Client: The target is a YCII-related domain-containing protein.

Target sequence: MNKYLVIYHAPVSAVKAMASATDEEKAAAMQPWFAWKEEMGEHLLDMGSPLFGGLKLNDNGTAVASQKEVTGYSMIQAASYDQAKELLIGHPHLRNGACEIEVHEAISM

Starting minibinder: SEGEREELLEEFVDDFRFFYRPLRAVFAKAVRKGASVSYIESILDFVRSLLASMRRREDEFRDDEEAREVLRQLAELLDRIERYLRERRRRAAQ

The two are predicted to dock like this:
């Protein structure tokens, strides 16, 4: 089993739309994530957390707001990138066509 | 600066406030619809993670009454979910 970092991206417009949603609408958006966690079983190492207000660090010691639109992460395990991709097909985050998922192997050194 | 540090802390607390009420609704609906133990445990794990994250920075907002209320509300939700699961396990064992 290999470990993979899963990175969730969402545009500012999607984040703002959810911020203005009712509690019931937010709950309805969150429910499929808990179903996904249940379905993943042992493949899900860490459901992760939402990520807010990220920083980009410059080589001159300053920091600016990140423009990568990263809104969350998870950690999964799978036998290969092909399996990791298969486990993420149909993920609730992708139900919004503007949202994206990246997956990167965390290689053991 | 002091003003920039206070703004960042307020944004941190607001992010957790965002989740509390929707999470209560998710749990309440799961109980009402008879969701599986593993589904409710997935909710519990997320609430635990949020609470642990806030507690790691508790000293930064000890004098912030709104932040303390968020902490209290998350802890109460955690207790409710844990009690529900304990009771459900006891009934299943009978």
């Amino acid at each position: 089993m290999n470990k993979y970092l899963v990175i969730y991206h969402a545009p500012v417009s999607a984040v703002k739309a959810m911020a203005s949603a009712t509690d019931e609408e937010k709950a309805a958006a969150m429910q499929p994530w808990f179903a996904w966690k249940e379905e993943m079983g042992e493949h899900l190492l860490d459901m992760g957390s939402p990520l807010f207000g990220g920083l980009k660090l410059n080589d001159n010691g300053t920091a600016v707001a990140s423009q990568k639109e990263v809104t969350g992460y998870s950690m999964i395990q799978a036998a290969s990138y092909d399996q990791a991709k298969e486990l993420l097909i149909g993920h609730p985050h992708l139900r919004n066509g503007a949202c994206e998922i990246e997956v990167h192997e965390a290689i053991s050194m | 600066s002091e003003g920039e540090r206070e703004e960042l802390l307020e944004e941190f607390v607001d992010d957790f406030r965002f989740f509390y009420r929707p999470l209560r609704a998710v749990f309440a609906k799961a109980v009402r619809k008879g969701a599986s133990v593993s589904y409710i445990e997935s909710i519990l794990d997320f609430v635990r993670s949020l609470l642990a994250s806030m507690r790691r920075r508790e000293d930064e907002f000890r004098d912030d009454e709104e932040a303390r209320e968020v902490l209290r509300q998350l802890a109460e939700l955690l207790d409710r979910i844990e009690r529900y699961l304990r009771e459900r396990r006891r009934r299943a064992a009978q």

Consultant: All structures and outcomes here come from computation, not from experiment.

Client: What does the first trial, S42R in the binder's second helix, do?

Consultant: It is predicted to diminish binding sharply. The serine lies against target F34 and K37 and hydrogen-bonds to the F34 backbone. With arginine, no reliable binding arrangement emerges, perhaps because so long a side chain cannot fit. The starting design remains the incumbent.

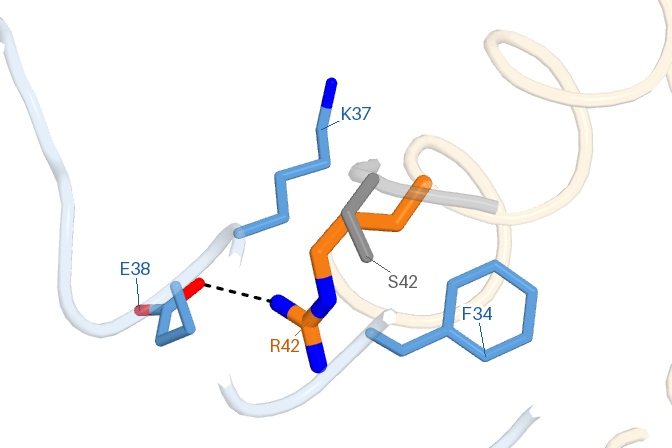
Binder edit S42R, with the old side chain gray, the new one orange, and target F34, K37 and E38 blue. In every panel, a dashed line is a polar contact in that particular model; the text goes by what most predictions agree on, which may be fewer bonds.

Client: And R21G, in the first helix?

Consultant: Predicted affinity increases, making this the incumbent. Arginine rests against target D23, which glycine hardly reaches. That contact seems dispensable, though its loss doesn't explain the gain.

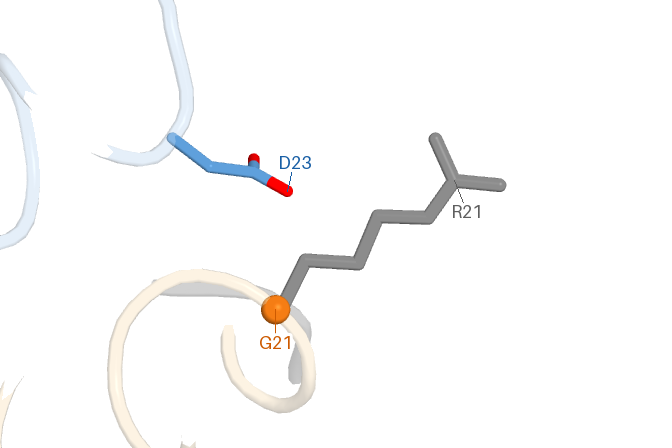
R21G beside target D23.

Client: What about F18L in the first helix, with Y39R and F46R in the second?

Consultant: They bring a large predicted loss and are dropped. In the incumbent, binder F18 meets target K26, while binder Y39 and F46 both contact target F34. The variant has no dependable placement. Putting charges around a hydrophobic ring is a plausible cause, but no edit is isolated.

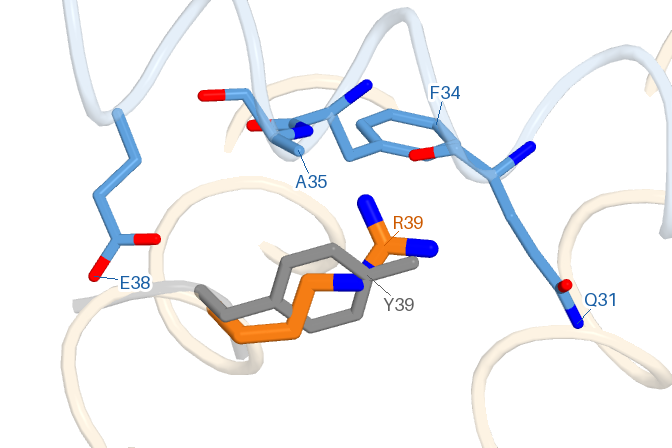
Y39R laid onto the earlier design's pose, with target Q31, F34, A35 and E38.

Client: How does S42G fare?

Consultant: It is predicted to strengthen binding and is kept. Glycine only grazes target F34 and K37, where serine sat snugly, and binder D45 loses its salt bridge to target K37. Together with the arginine result, this suggests that little bulk here matters more than those contacts.

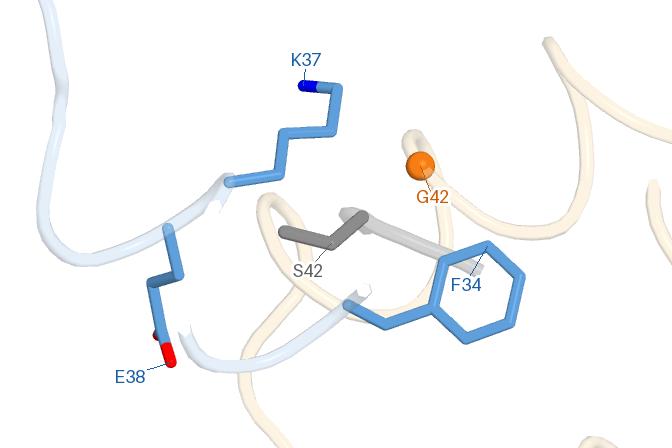
S42G with target F34, K37 and E38.

Client: What happens with D15F and A25I, both in the first helix?

Consultant: The pair gives a predicted gain and joins the incumbent. Aspartate touches target F52, whereas phenylalanine also covers P50. Alanine scarcely reaches target A27, whereas isoleucine lies against D23, E24 and A27. Binder K29 also gains a salt bridge to target E24. Both edits probably bury more surface, but their shares are unknown.

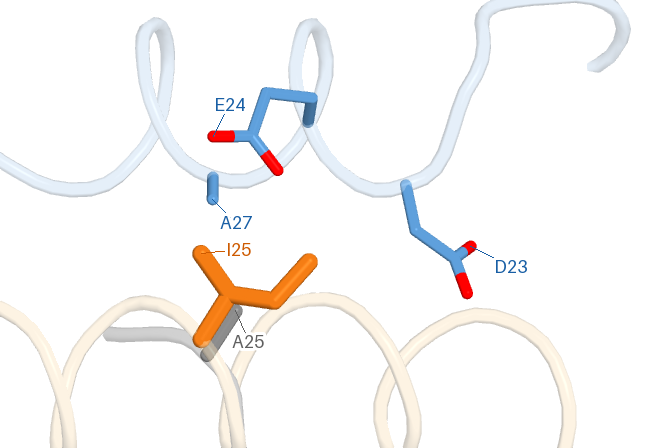
A25I with target D23, E24 and A27.

Client: And F15L, K29R and Y39F, spread over the first two helices?

Consultant: Predicted affinity is about level, so the incumbent stays. Leucine loses target F52 and only brushes P50, and arginine gives up the salt bridge to target E24. Binder F39 still contacts target Q31, F34 and A35, but lacks the hydroxyl for hydrogen bonding to the Q31 backbone. The contacts don't show why these losses cost so little.

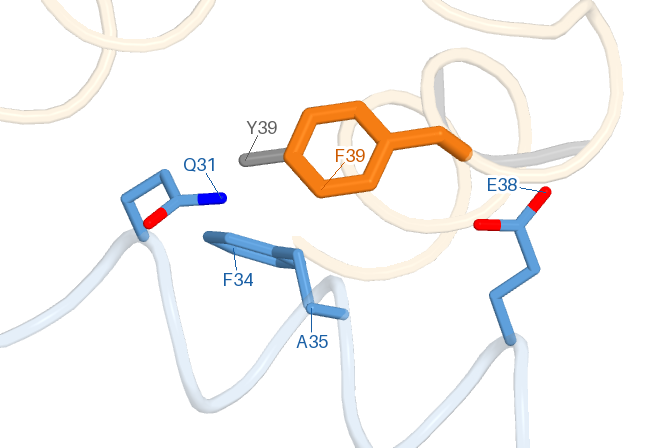
Y39F with target Q31, F34, A35 and E38.

Client: What does F15Y do alone?

Consultant: It leaves predicted binding essentially unchanged and isn't kept. Either ring sits against target P50 and F52, so the hydroxyl appears to add little.

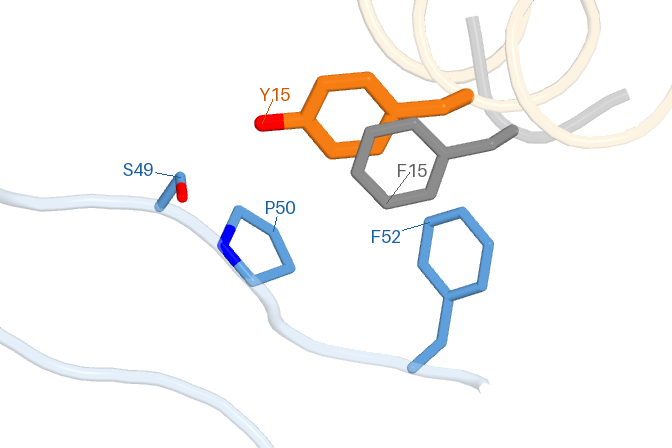
F15Y with target S49, P50 and F52.

Client: And F19Y, a turn further along?

Consultant: There is no clear predicted gain or loss, and F19 stays. Both side chains contact target M30 and P50, nonpolar partners that presumably favor the ring the two share.

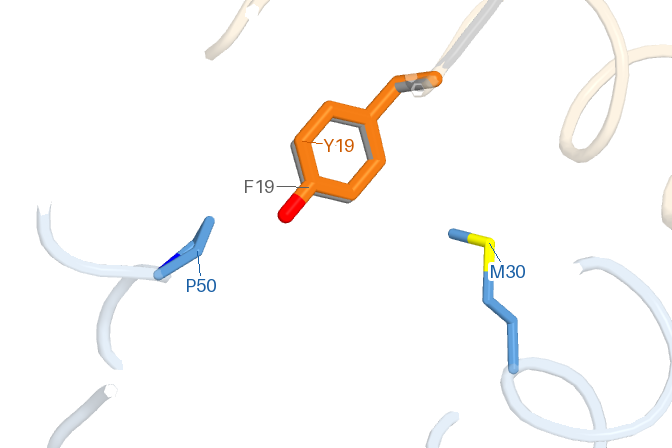
F19Y with target M30 and P50.

Client: What about F18W, next door?

Consultant: Predicted affinity holds steady, as does the incumbent. Tryptophan meets target M18 and K26 just as phenylalanine does. Binder P22 picks up target M30, without evident benefit.

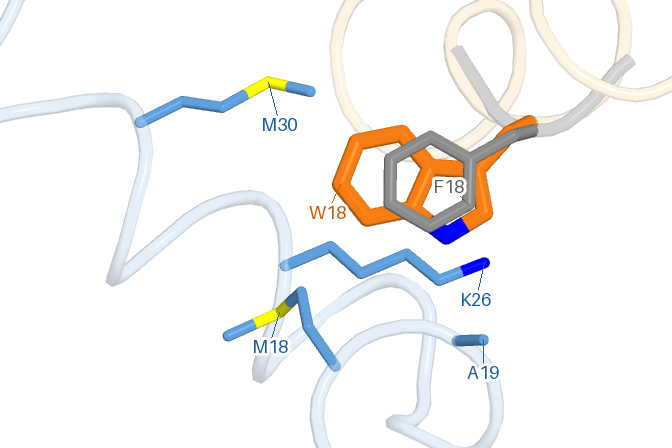
F18W with target M18, A19, K26 and M30.

Client: How does F46W do in the second helix?

Consultant: Binding is predicted to stay much the same, so F46 remains. Phenylalanine contacts target F34 and P50, while tryptophan keeps F34 and trades P50 for M30, W33 and M47. Other contacts appear too, including binder F15 with target L51. There seems to be room for a larger ring, but no reward.

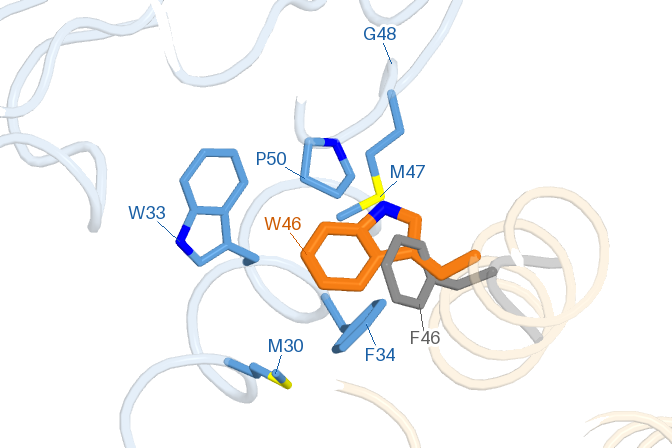
F46W with target M30, W33, F34, M47 and P50.

Client: And F19W with S38G, near the start of the second helix?

Consultant: The prediction is neutral, and neither is adopted. Tryptophan keeps phenylalanine's partners, target M30 and P50, while glycine largely gives up serine's contact with target E38. Both edits look tolerable, unless opposing effects cancel.

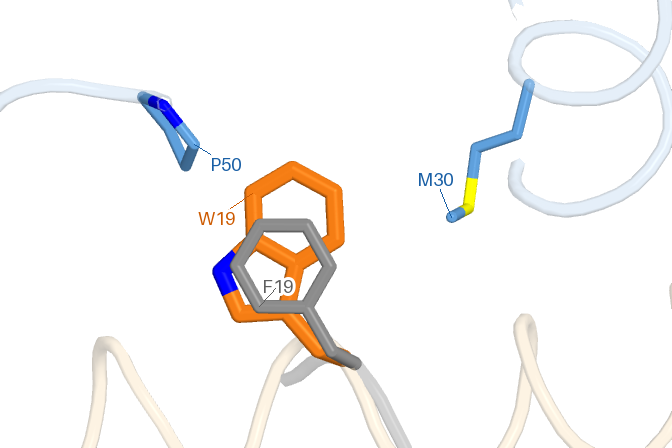
F19W with target M30 and P50.

Client: What about F12L and P22G in the first helix, together with S38P?

Consultant: They are predicted to boost binding and are carried forward. Leucine settles against target F52, which phenylalanine only skimmed. Glycine loosens proline's contacts with target D23, K26 and A27, and binder P38 has little contact with target E38. Elsewhere, binder L8, F15 and F18 gain target F52, L51 and M30, respectively. Removing a mid-helix proline may let the helix seat better, and proline often suits a helix's first turn, but no edit can be credited alone.

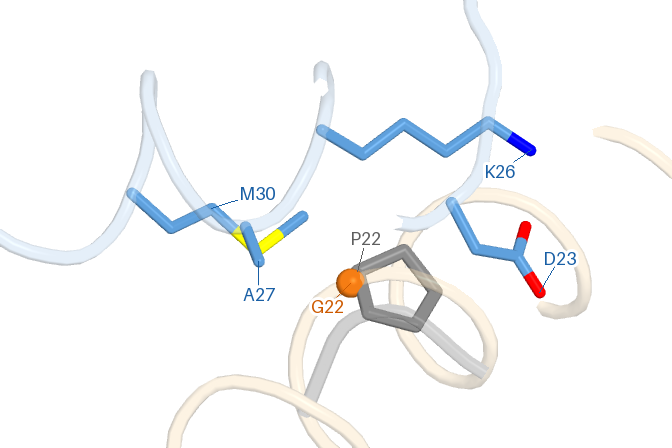
P22G with target D23, K26, A27 and M30.

Client: What do Y39K and F46A do?

Consultant: Predicted affinity decreases steeply, and the incumbent stands. Lysine contacts target E38 in place of F34, A35 and the Q31 backbone. Alanine loses target P50 and hardly reaches F34, which binder V26 also leaves. Uncovering target F34 is the likely cost, and a nearby opposite charge apparently cannot repay it.

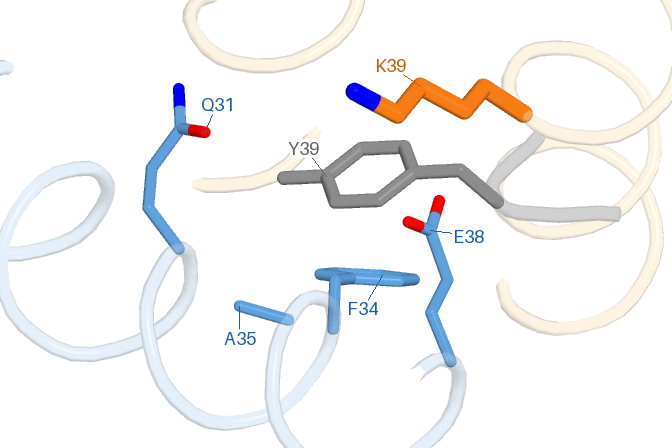
Y39K with target Q31, F34, A35 and E38.

Client: And S49K and E58Y in the second helix, with L78Y in the third?

Consultant: Predicted binding hardly moves, and none is retained. These positions make no consistent contact with the target before or after, which probably explains it.

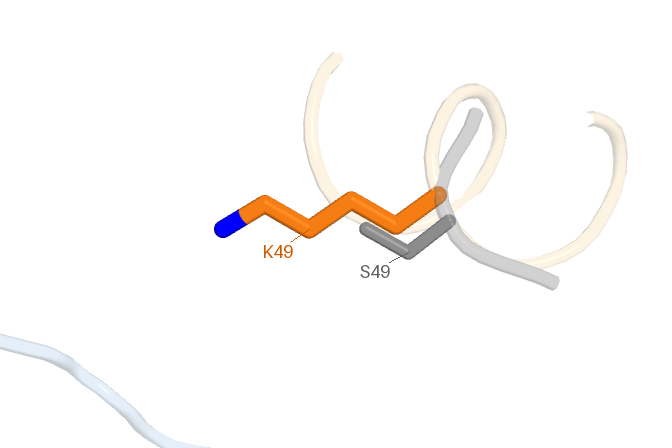
S49K, with no target residue near enough to draw.

Client: What comes of F46H?

Consultant: It is predicted to weaken binding greatly and is discarded. Histidine keeps target F34 but loses P50. The hydrogen bonds from binder S36 to target E38 and from binder Y39 to the target Q31 backbone vanish too. Since tryptophan is tolerated here, histidine is probably too small or too polar for this patch.

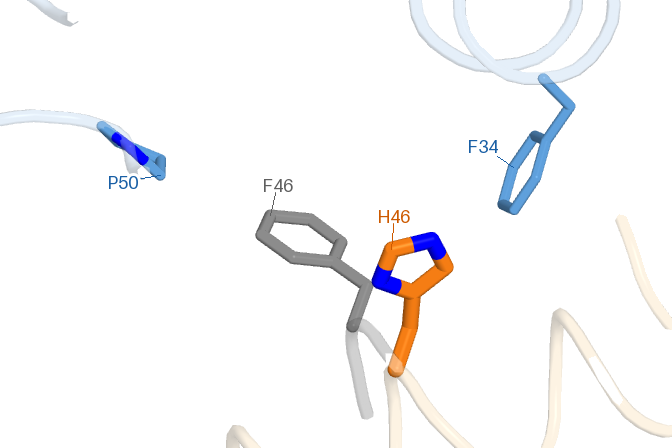
F46H with target F34 and P50.

Client: What about S49K by itself?

Consultant: It makes no real difference to predicted affinity, so serine stays. Neither side chain engages the target steadily.

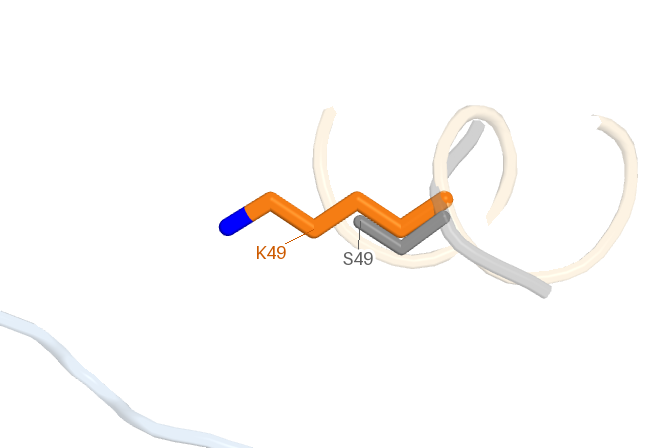
S49K, without any target residue in drawing range.

Client: And E11A, in the first helix?

Consultant: That is a predicted loss, so E11 stays. Both residues touch target F52, but binder F15 loses target L51. Glutamate's longer side chain may help seat this end of the helix, though the contacts don't establish that.

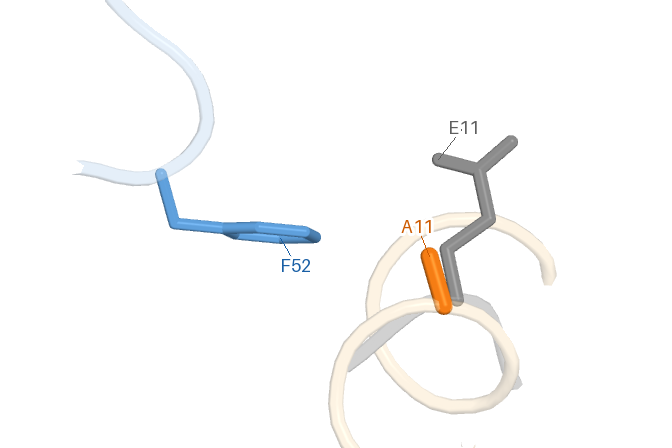
E11A beside target F52.

Client: How does S49K fare with R55E, also in the second helix?

Consultant: Predicted affinity is comparable, leaving the incumbent in place. Lysine now brushes target D46 without forming a salt bridge, and binder position 55 has no lasting target contact with either charge.

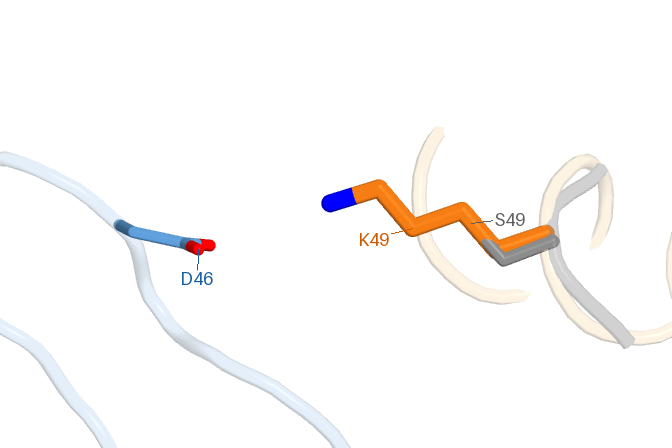
S49K near target D46.

Client: Which design is best overall?

Consultant: The incumbent carrying F12L, D15F, R21G, P22G, A25I, S38P and S42G. Its interface is confidently modelled, and it shows a large predicted gain over the start.

Its sequence is: SEGEREELLEELVDFFRFFYGGLRIVFAKAVRKGASVPYIEGILDFVRSLLASMRRREDEFRDDEEAREVLRQLAELLDRIERYLRERRRRAAQ

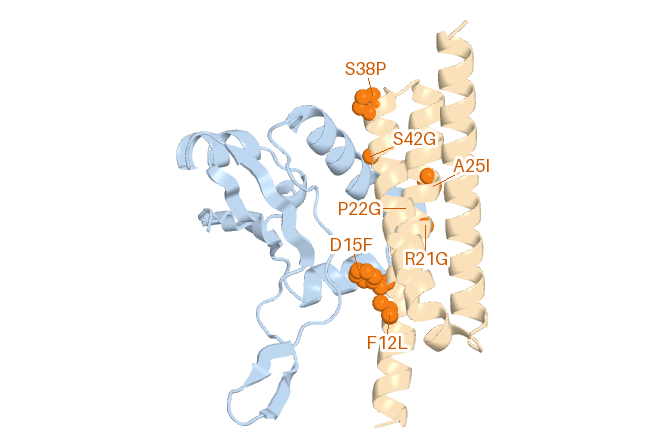
The final complex, with the target pale blue, the binder pale orange, and side chains that differ from the start as orange spheres.

Client: So what does this target want from a binder?

Consultant: The predictions favor hydrophobic cover over target M30, F34, P50 and F52. Binder L23, V26, Y39, I43 and F46 surround target F34, with large aromatic rings favored at 39 and 46. Binder F15, F18 and F19 span the target surface from M18 and M30 to the P50–F52 loop, and each accepts another aromatic without gain. Binder L8, E11 and L12 close around target F52, while binder I25 offers a branched nonpolar side chain to the surface around target A27.

At the edges, binder R24 and K29 form salt bridges with target D23 and E24, and binder S36 hydrogen-bonds to target E38, though no trial isolates their value. The predictions also favor glycine at binder positions 21 and 42, and binder L12, G22 and P38 as a set. They argue against arginine at 42, histidine at 46, alanine at 11, and replacing the rings at 39 and 46 together with charged or small residues.